Mutating a minibinder against a bacterial toxin

The binder covered a mixed surface on its target, a bacterial toxin or possibly one domain of it. A helix bearing lysine, arginine and threonine side chains lay along one side. Beside it were strand and loop residues, several of them hydrophobic or aromatic, and then a short helical stretch with more positive charge. All structures and effects described here were computed, by comparing predicted interfaces, and none was measured.

Target sequence: MKFRYDEAKNANLLTTRGIGFEEIILEIKNGNLIDILEHHNQAKYPNQKIMQIRCLGKIYCVPYVKEMDGSLFLKTLYPSRKATKKYL

Starting binder, a minibinder of 93 residues: GDFLEKVRKKLKEFFDMLDDIADEFFDPPSDKQHKKLRKKLRKLKEKMQALKKAVAKVNRSDDSDETNELIKMVQALLDQITDFYDLFDDPDR

Backbone model:
Amino acid sequence: MKFRYDEAKNANLLTTRGIGFEEIILEIKNGNLIDILEHHNQAKYPNQKIMQIRCLGKIYCVPYVKEMDGSLFLKTLYPSRKATKKYL
Amino acid sequence: GDFLEKVRKKLKEFFDMLDDIADEFFDPPSDKQHKKLRKKLRKLKEKMQALKKAVAKVNRSDDSDETNELIKMVQALLDQITDFYDLFDDPDR
Repeated sequence: MKFRYDEAKNANLLTTRGIGFEEIILEIKNGNLIDILEHHNQAKYPNQKIMQIRCLGKIYCVPYVKEMDGSLFLKTLYPSRKATKKYL
Repeated sequence: GDFLEKVRKKLKEFFDMLDDIADEFFDPPSDKQHKKLRKKLRKLKEKMQALKKAVAKVNRSDDSDETNELIKMVQALLDQITDFYDLFDDPDR
């Protein structure tokens, strides 16, 4: 499974959240993908989904787009208090 | 506390607000409430832009590593706010 992301966005996430896409990718490979949610607007965004990843005692939501070559383009991430309460 | 401590406290508050808004967007209850969440996000952006200007003023007279890092954090958070605009109701994604 191939992952892609914007390098400048990754740097911004490291600065603001203390975590970036590389840590998320490592947790996915280690089996910490907890759930996948559909985008709330399936008519407009049928290829966009949200991964929920257990990382550092929290659940992170990671919106992504599946690209034509099968790679997953990671758009952003944020910690979800709602998902953390639900799963942890 | 001094100005920089106030900025750090505001940044923490704004991160908490952004994460709460994001959680509500994933399970939006109605069009009216969805519009209200978008308005909250717009207001958060305005507050962040005002904070950026305030830090930039101090940085022009105090070109310290600390003020430069705070400006970078404010700019990066503004980028994340834009991500949520694109994610939830932007027709272009």

The binder met the toxin mainly through its first and third helices. On the first, Asp16 and Asp20 formed salt bridges with target Arg81, Asp19 with target Arg17, and Asp27 with target Lys82, while Ala22 and Phe26 rested against target Tyr78. On the third, Gln80 hydrogen-bonded to target Thr16 and Arg17, and Asp83 paired with target Lys9. This design was the first baseline, the best design so far on which each candidate was built. Mutations always refer to the binder.

Next to the baseline, the Pro91Ala + Arg93Gln candidate was predicted to bind about equally well. Both positions lay in the binder's tail. Pro91 had only brushed target Lys44 and Tyr45, and neither Arg93 nor the new residues held a steady contact, so there was probably little to lose. The baseline stayed.

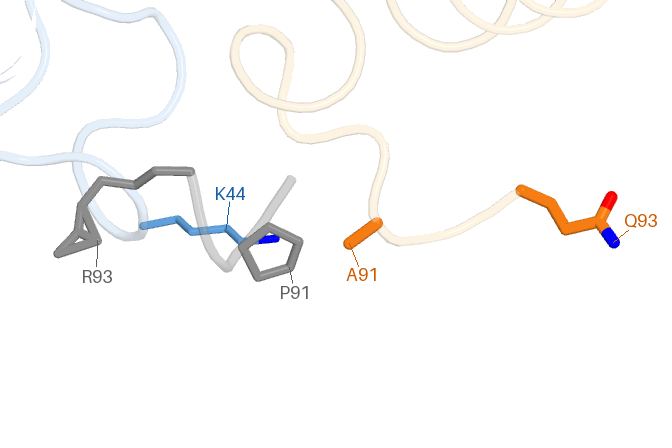
Pro91Ala and Arg93Gln near target Lys44, with the old binder laid onto the new pose, old side chains gray, new ones orange and target residues blue. The close-ups each come from a single predicted structure, whose polar contacts are dashed; a bond that most other predictions lack is treated as absent in the text.

Phe15Gln + Asp23Gln was, in the model, a strongly affinity-reducing change. Binder Phe15 had lain against target Thr16 and Arg17, whereas glutamine reached only Arg17. Binder Asp23 had hydrogen-bonded to target Ser80 and the backbone of Arg81 and Lys82; Gln23 kept the backbone bonds but lost Ser80. A carboxylate suits such a cluster of hydrogen-bond donors, so a neutral amide may have fitted less well, though the two mutations were not separated.

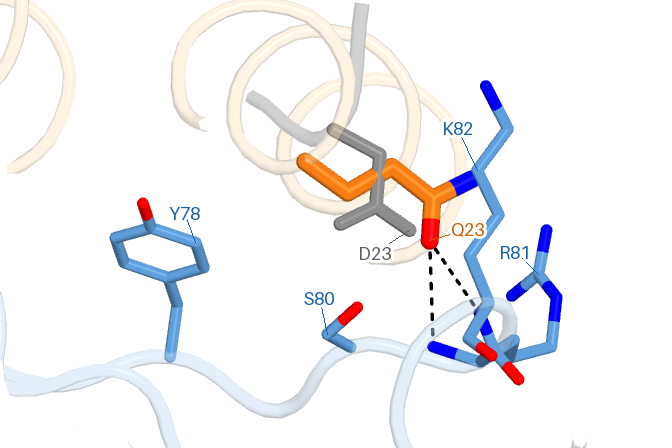
Asp23Gln beside target Tyr78, Ser80, Arg81 and Lys82.

For Phe26Tyr + Asp83Pro, predicted affinity went down sharply. Binder Tyr26 sat against target Ile50 and Tyr78 just as phenylalanine had. Pro83 touched target Lys75 and Thr76 but gave up the salt bridge to Lys9. Proline also lacks the backbone NH that a helix needs, making it the likelier cause.

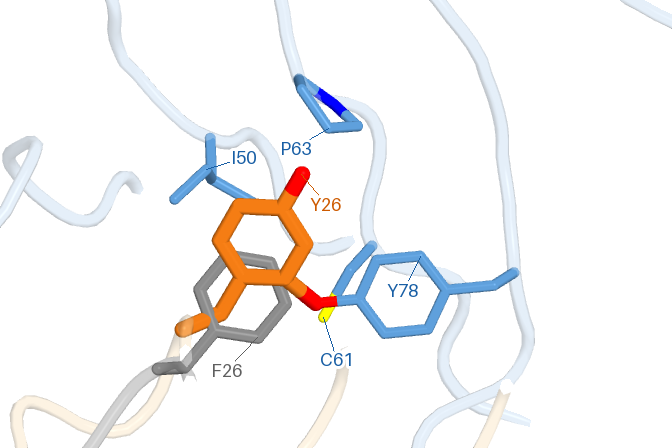
Phe26Tyr among target Ile50, Cys61, Pro63 and Tyr78.

Asp16Glu + Asp19Glu + Ala22Phe appeared to compromise predicted binding severely. Binder Glu16 lost the salt bridge and backbone hydrogen bond to target Arg81, while Glu19 kept its pairing with target Arg17 and Phe22 still met target Tyr78. Three larger side chains on one helix face may have crowded the fit, even with the charges unchanged.

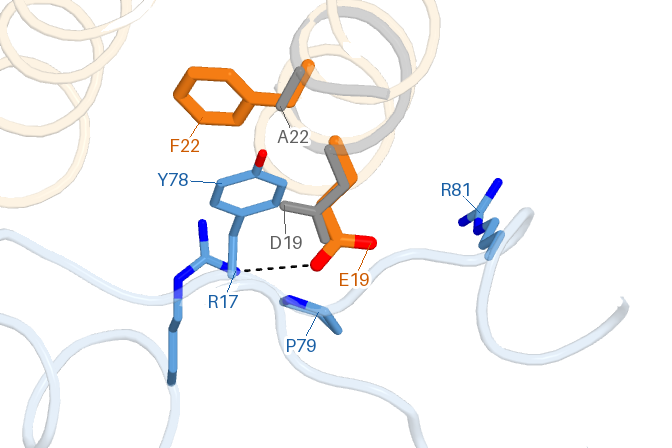
Asp19Glu and Ala22Phe with target Arg17, Tyr78, Pro79 and Arg81.

With Phe15Ile + Gln80Glu in place, the target was predicted to be engaged better than by the baseline. Binder Ile15 only grazed target Thr16 and Arg17, where phenylalanine had packed. Binder Glu80 kept glutamine's contact with target Leu13 and hydrogen bond to Thr16, and turned the hydrogen bond with Arg17 into a salt bridge. Adding a complementary charge with almost no change in shape was a plausible source of the gain, although it was not tested alone. Both mutations entered the baseline.

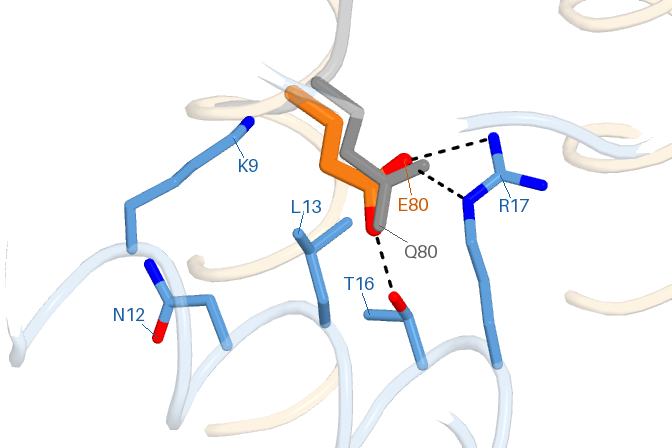
Gln80Glu facing target Lys9, Asn12, Leu13, Thr16 and Arg17.

Against this new baseline, Glu80Arg + Leu87Ile + Asp90Ala was predicted to bind far worse. Binder Arg80 put a positive charge next to target Arg17 and lost the hydrogen bond to Thr16. The pose shifted, and the salt bridges from binder Asp16 and Asp19 broke. Ile87 added contacts with target His39 and Tyr78, and Ala90 with target His39, Tyr45 and Gln48, but repulsion between the arginines probably outweighed them.

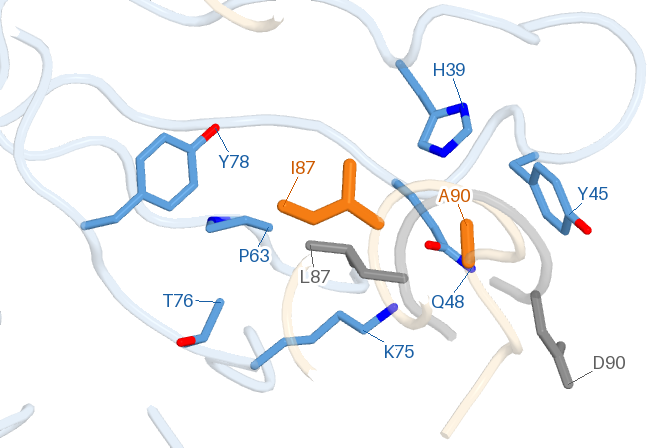
Leu87Ile and Asp90Ala with target His39, Tyr45, Gln48, Pro63 and Tyr78.

Asp16Ala + Asp23Leu + Phe84Asn was computed to be an affinity-reducing change. Binder Ala16 could not pair with target Arg81, and Leu23 touched target Tyr78 and Ser80 without any of aspartate's hydrogen bonds. Asn84 traded packing against target Tyr78 for hydrogen bonds to Lys9 and Thr76. The pose moved, and binder Asp27 and Asp83 lost their salt bridges, suggesting that the new bonds were poor compensation.

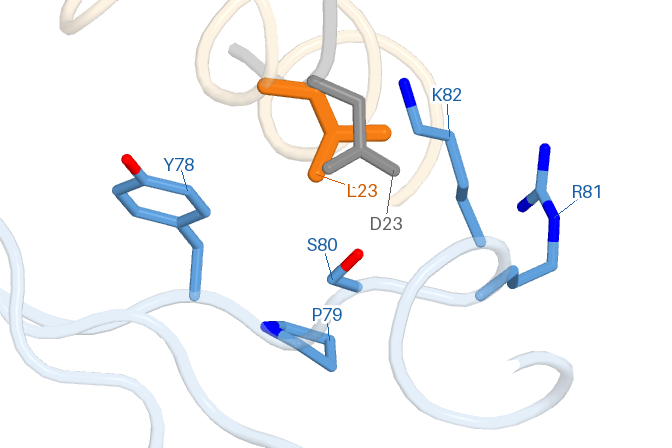
Asp23Leu against target Tyr78, Pro79, Ser80, Arg81 and Lys82.

Predicted affinity for Asp19Phe + Asp92Leu fell steeply. Binder Phe19 lay against target Arg17, Tyr78 and Pro79, but the salt bridge to Arg17 was gone. Position 92 had no steady contact before or after, which pointed to the bulky, nonpolar ring as the more likely problem.

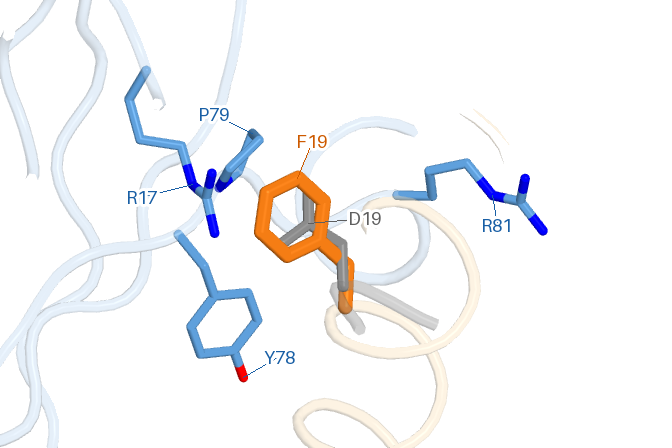
Asp19Phe with target Arg17, Tyr78, Pro79 and Arg81.

In the model, Asp16Pro + Asp23Glu + Asp79Glu appeared to weaken binding. The binder took a different pose in which none of the three new residues held the target. That removed the link from binder Asp16 to target Arg81 and the whole network around binder Asp23; Asp79 had been marginal. A proline inside the first helix could have driven the rearrangement, so this said little about glutamate itself.

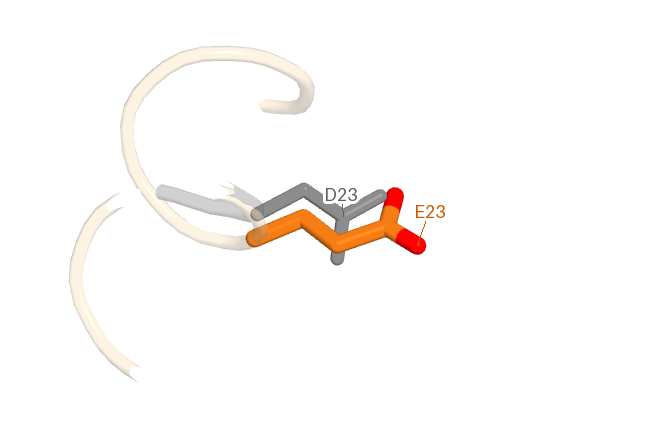
Asp23Glu, with the old binder laid onto the new pose and no target residue close enough to draw.

With Leu18Trp + Asp20Phe + Arg93Glu, the modelled target was engaged far worse than by the baseline. Binder position 18 still only grazed target Arg17, and position 93 stayed free. Phe20 made no steady contact where aspartate had paired with target Arg81, and binder Asp16 lost that partner too. A new salt bridge from binder Glu24 to target Lys82 seemed not to make up for leaving Arg81 without those acids.

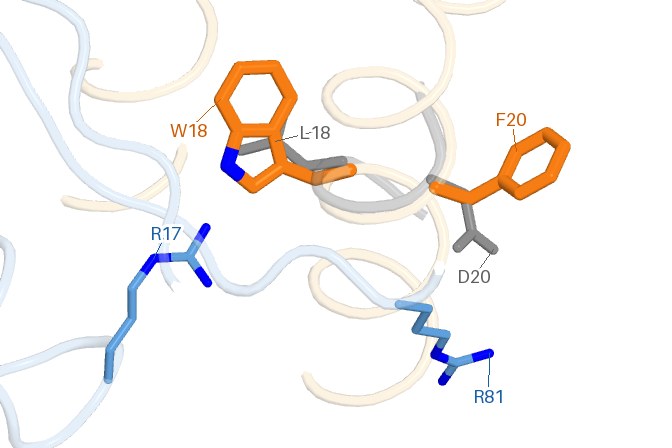
Leu18Trp and Asp20Phe near target Arg17 and Arg81.

Compared with the baseline, Asp19Ser + Ala22Met + Phe26Tyr was predicted to bind better. Binder Ser19 replaced the salt bridge to target Arg17 with a hydrogen bond and stayed against Pro79. Met22 reached target Thr76 as well as Tyr78, and Tyr26 kept phenylalanine's contacts with target Ile50, Pro63 and Tyr78. Flexible methionine may have filled space that alanine left open, while binder Glu80 still supplied a charge for Arg17. No single mutation could be credited, and all three were carried forward.

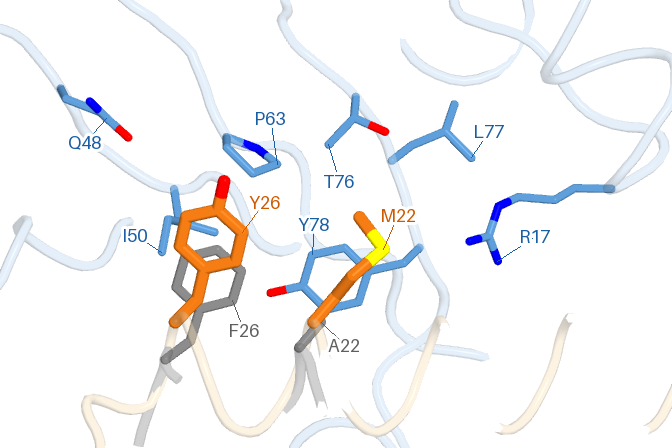
Ala22Met and Phe26Tyr with target Ile50, Pro63, Thr76 and Tyr78.

Lys72Asn + Ala76Lys was predicted to be an affinity-reducing change. Binder position 72 lost a faint contact with target Thr15. Lys76 kept alanine's contacts with target Asn12 and Thr15 and added a hydrogen bond to the latter, but binder Ile15 and Glu80 both lost their hold on target Thr16. The longer side chain may have disturbed the seating against the target's helix.

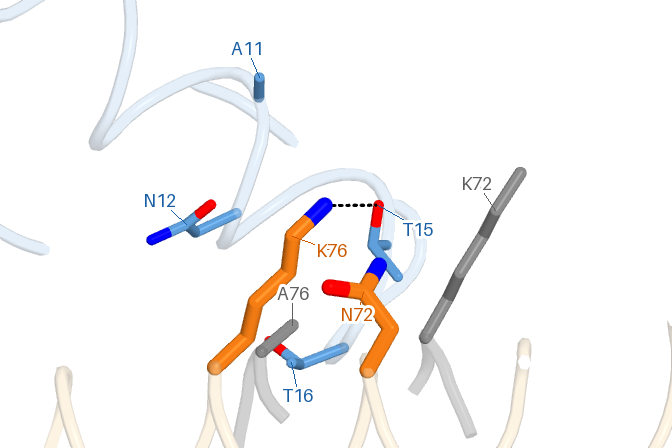
Lys72Asn and Ala76Lys beside target Ala11, Asn12, Thr15 and Thr16.

For Asp23Glu + Arg93Gln, predicted affinity stayed about the same. Binder Glu23 retained hydrogen bonds to target Ser80 and the backbone of Arg81 but let go of Lys82. Gln93 made a backbone hydrogen bond with target Gln48, where arginine had merely brushed Asn41. The site apparently tolerated a longer acid, but neither mutation was kept.

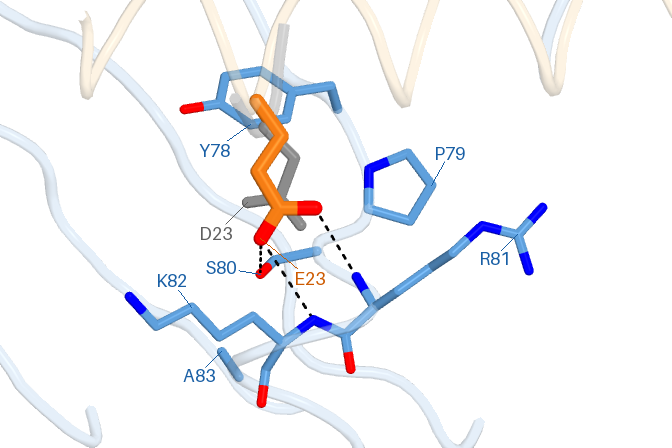
Asp23Glu with target Tyr78, Ser80, Arg81 and Lys82.

Asp23Val + Ala76Gly + Glu80Asp appeared to cut predicted binding sharply. The pose shifted, and binder Val23 touched target Leu37 in place of the site around Ser80. Gly76 left target Asn12 and Thr15 for a backbone hydrogen bond to Lys9. Asp80 paired with target Lys9 and Arg17 but lost Thr16. The extra salt bridge seemed not to offset the lost hydrogen bonds, and glycine may also have loosened the helix.

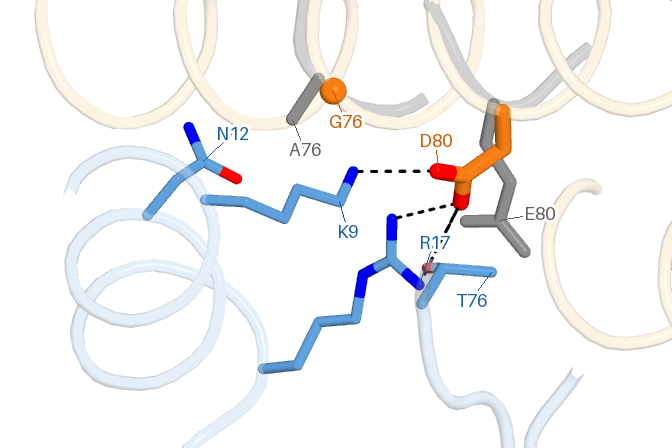
Ala76Gly and Glu80Asp with target Lys9, Asn12, Arg17 and Thr76, the old binder laid onto the new pose.

With Asp27Ser + Asp83Glu, the target was expected to be held better than by the baseline. Binder Ser27 hydrogen-bonded to target Lys82 in place of a salt bridge, Glu83 kept the pairing with target Lys9, and binder Asp92 gained a backbone hydrogen bond to target Asn41. Glutamate has more reach than aspartate and favors helices more, but the contacts did not clearly explain the gain. Both mutations joined the baseline.

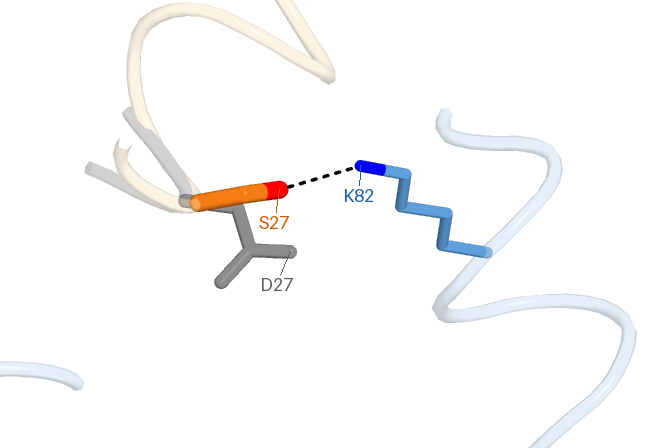
Asp27Ser beside target Lys82.

Next to that baseline, Met73Ile + Asp79Asn was predicted to bind far worse. Binder Met73 had rested on target Thr15, and Asp79 had scarcely reached target Asn12. The candidate could not be placed on the target with confidence, so no new contacts could be read and the cause remained open.

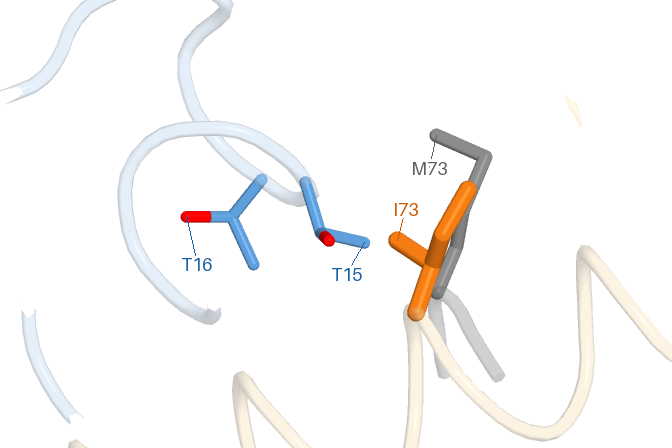
Met73Ile near target Thr15 and Thr16, with the variant laid onto the earlier design's pose.

Gly1Met + Leu18Val came out as a roughly affinity-neutral change in the model. The binder's first residue made no steady contact in either form, and Val18 grazed target Arg17 as leucine had. Both apparently lay outside the working interface, and the baseline stayed.

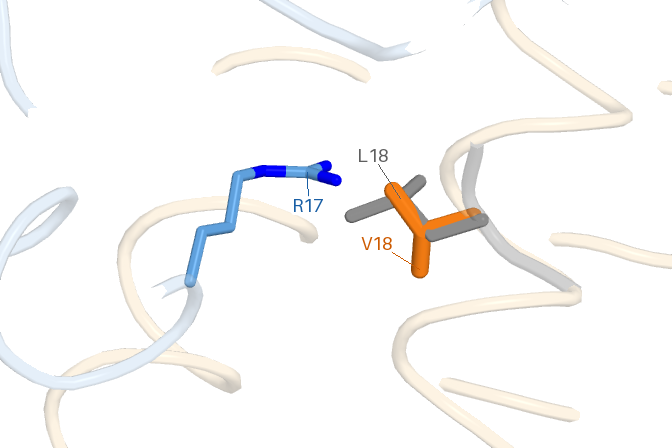
Leu18Val near target Arg17.

Predicted affinity for Phe25Leu + Ala76Arg + Leu77His dropped heavily. Binder Leu25 lost a slight contact with target His40, His77 settled against target Thr16, and Arg76 kept target Asn12 but lost Thr15. On the first helix, binder Ser19, Met22 and Asp23 lost packing against target Pro79, Thr76 and Tyr78, respectively. The mutations may have altered how the two helices sat together on the toxin.

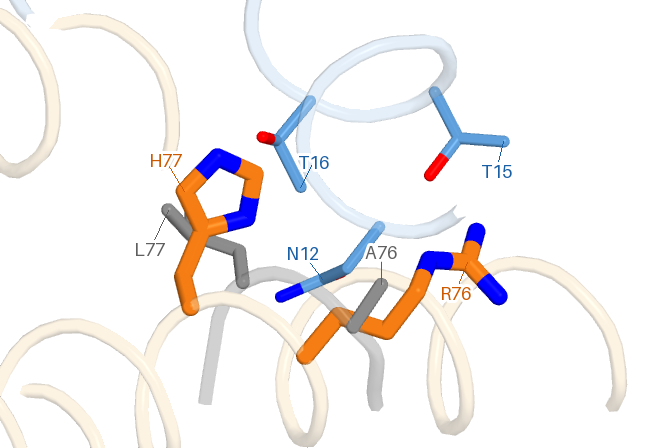
Ala76Arg and Leu77His with target Asn12, Thr15 and Thr16.

The best design carried Phe15Ile + Asp19Ser + Ala22Met + Phe26Tyr + Asp27Ser + Gln80Glu + Asp83Glu. It was predicted to bind far better than the starting binder, with a confidently modelled interface.

Final sequence: GDFLEKVRKKLKEFIDMLSDIMDEFYSPPSDKQHKKLRKKLRKLKEKMQALKKAVAKVNRSDDSDETNELIKMVQALLDEITEFYDLFDDPDR

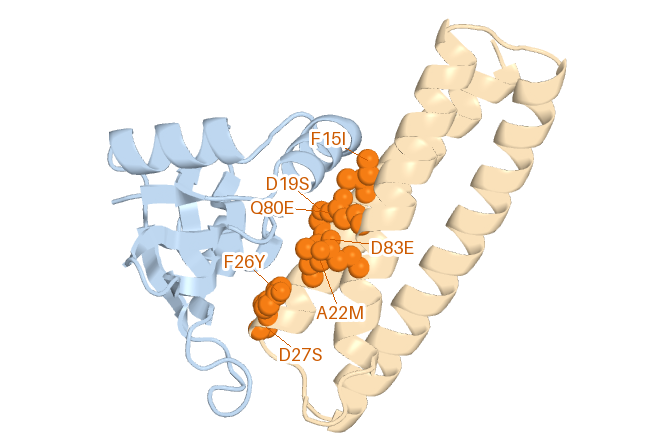
The final complex, with the target pale blue, the binder pale orange and side chains that differ from the start as orange spheres.

For this target, the predictions favored acids placed to meet its basic residues: binder Glu80 at target Arg17 and Thr16, Glu83 at target Lys9, and Asp20 at target Arg81. Binder position 23 suited a carboxylate, aspartate or glutamate, able to accept hydrogen bonds from target Ser80 and the adjoining backbone. Not every charge needed a salt bridge, since small, polar serines served at binder positions 19 and 27. Around target Tyr78, the favored arrangement was methionine at binder position 22 and an aromatic ring at 26, which also covered target Ile50 and Pro63. Binder Ile15, Met73 and a small Ala76 lay against the target's helix. In the tail, Asp90 paired with target Lys44, while changes at 91 and 93 seemed to matter little.

The predictions disfavored candidates with proline in a contacting helix, positive charge at binder position 76 or 80, glycine at 76, phenylalanine at 19, 20 or 22, or an uncharged residue at 23. Because mutations always came in groups, these preferences remained inferences about individual positions.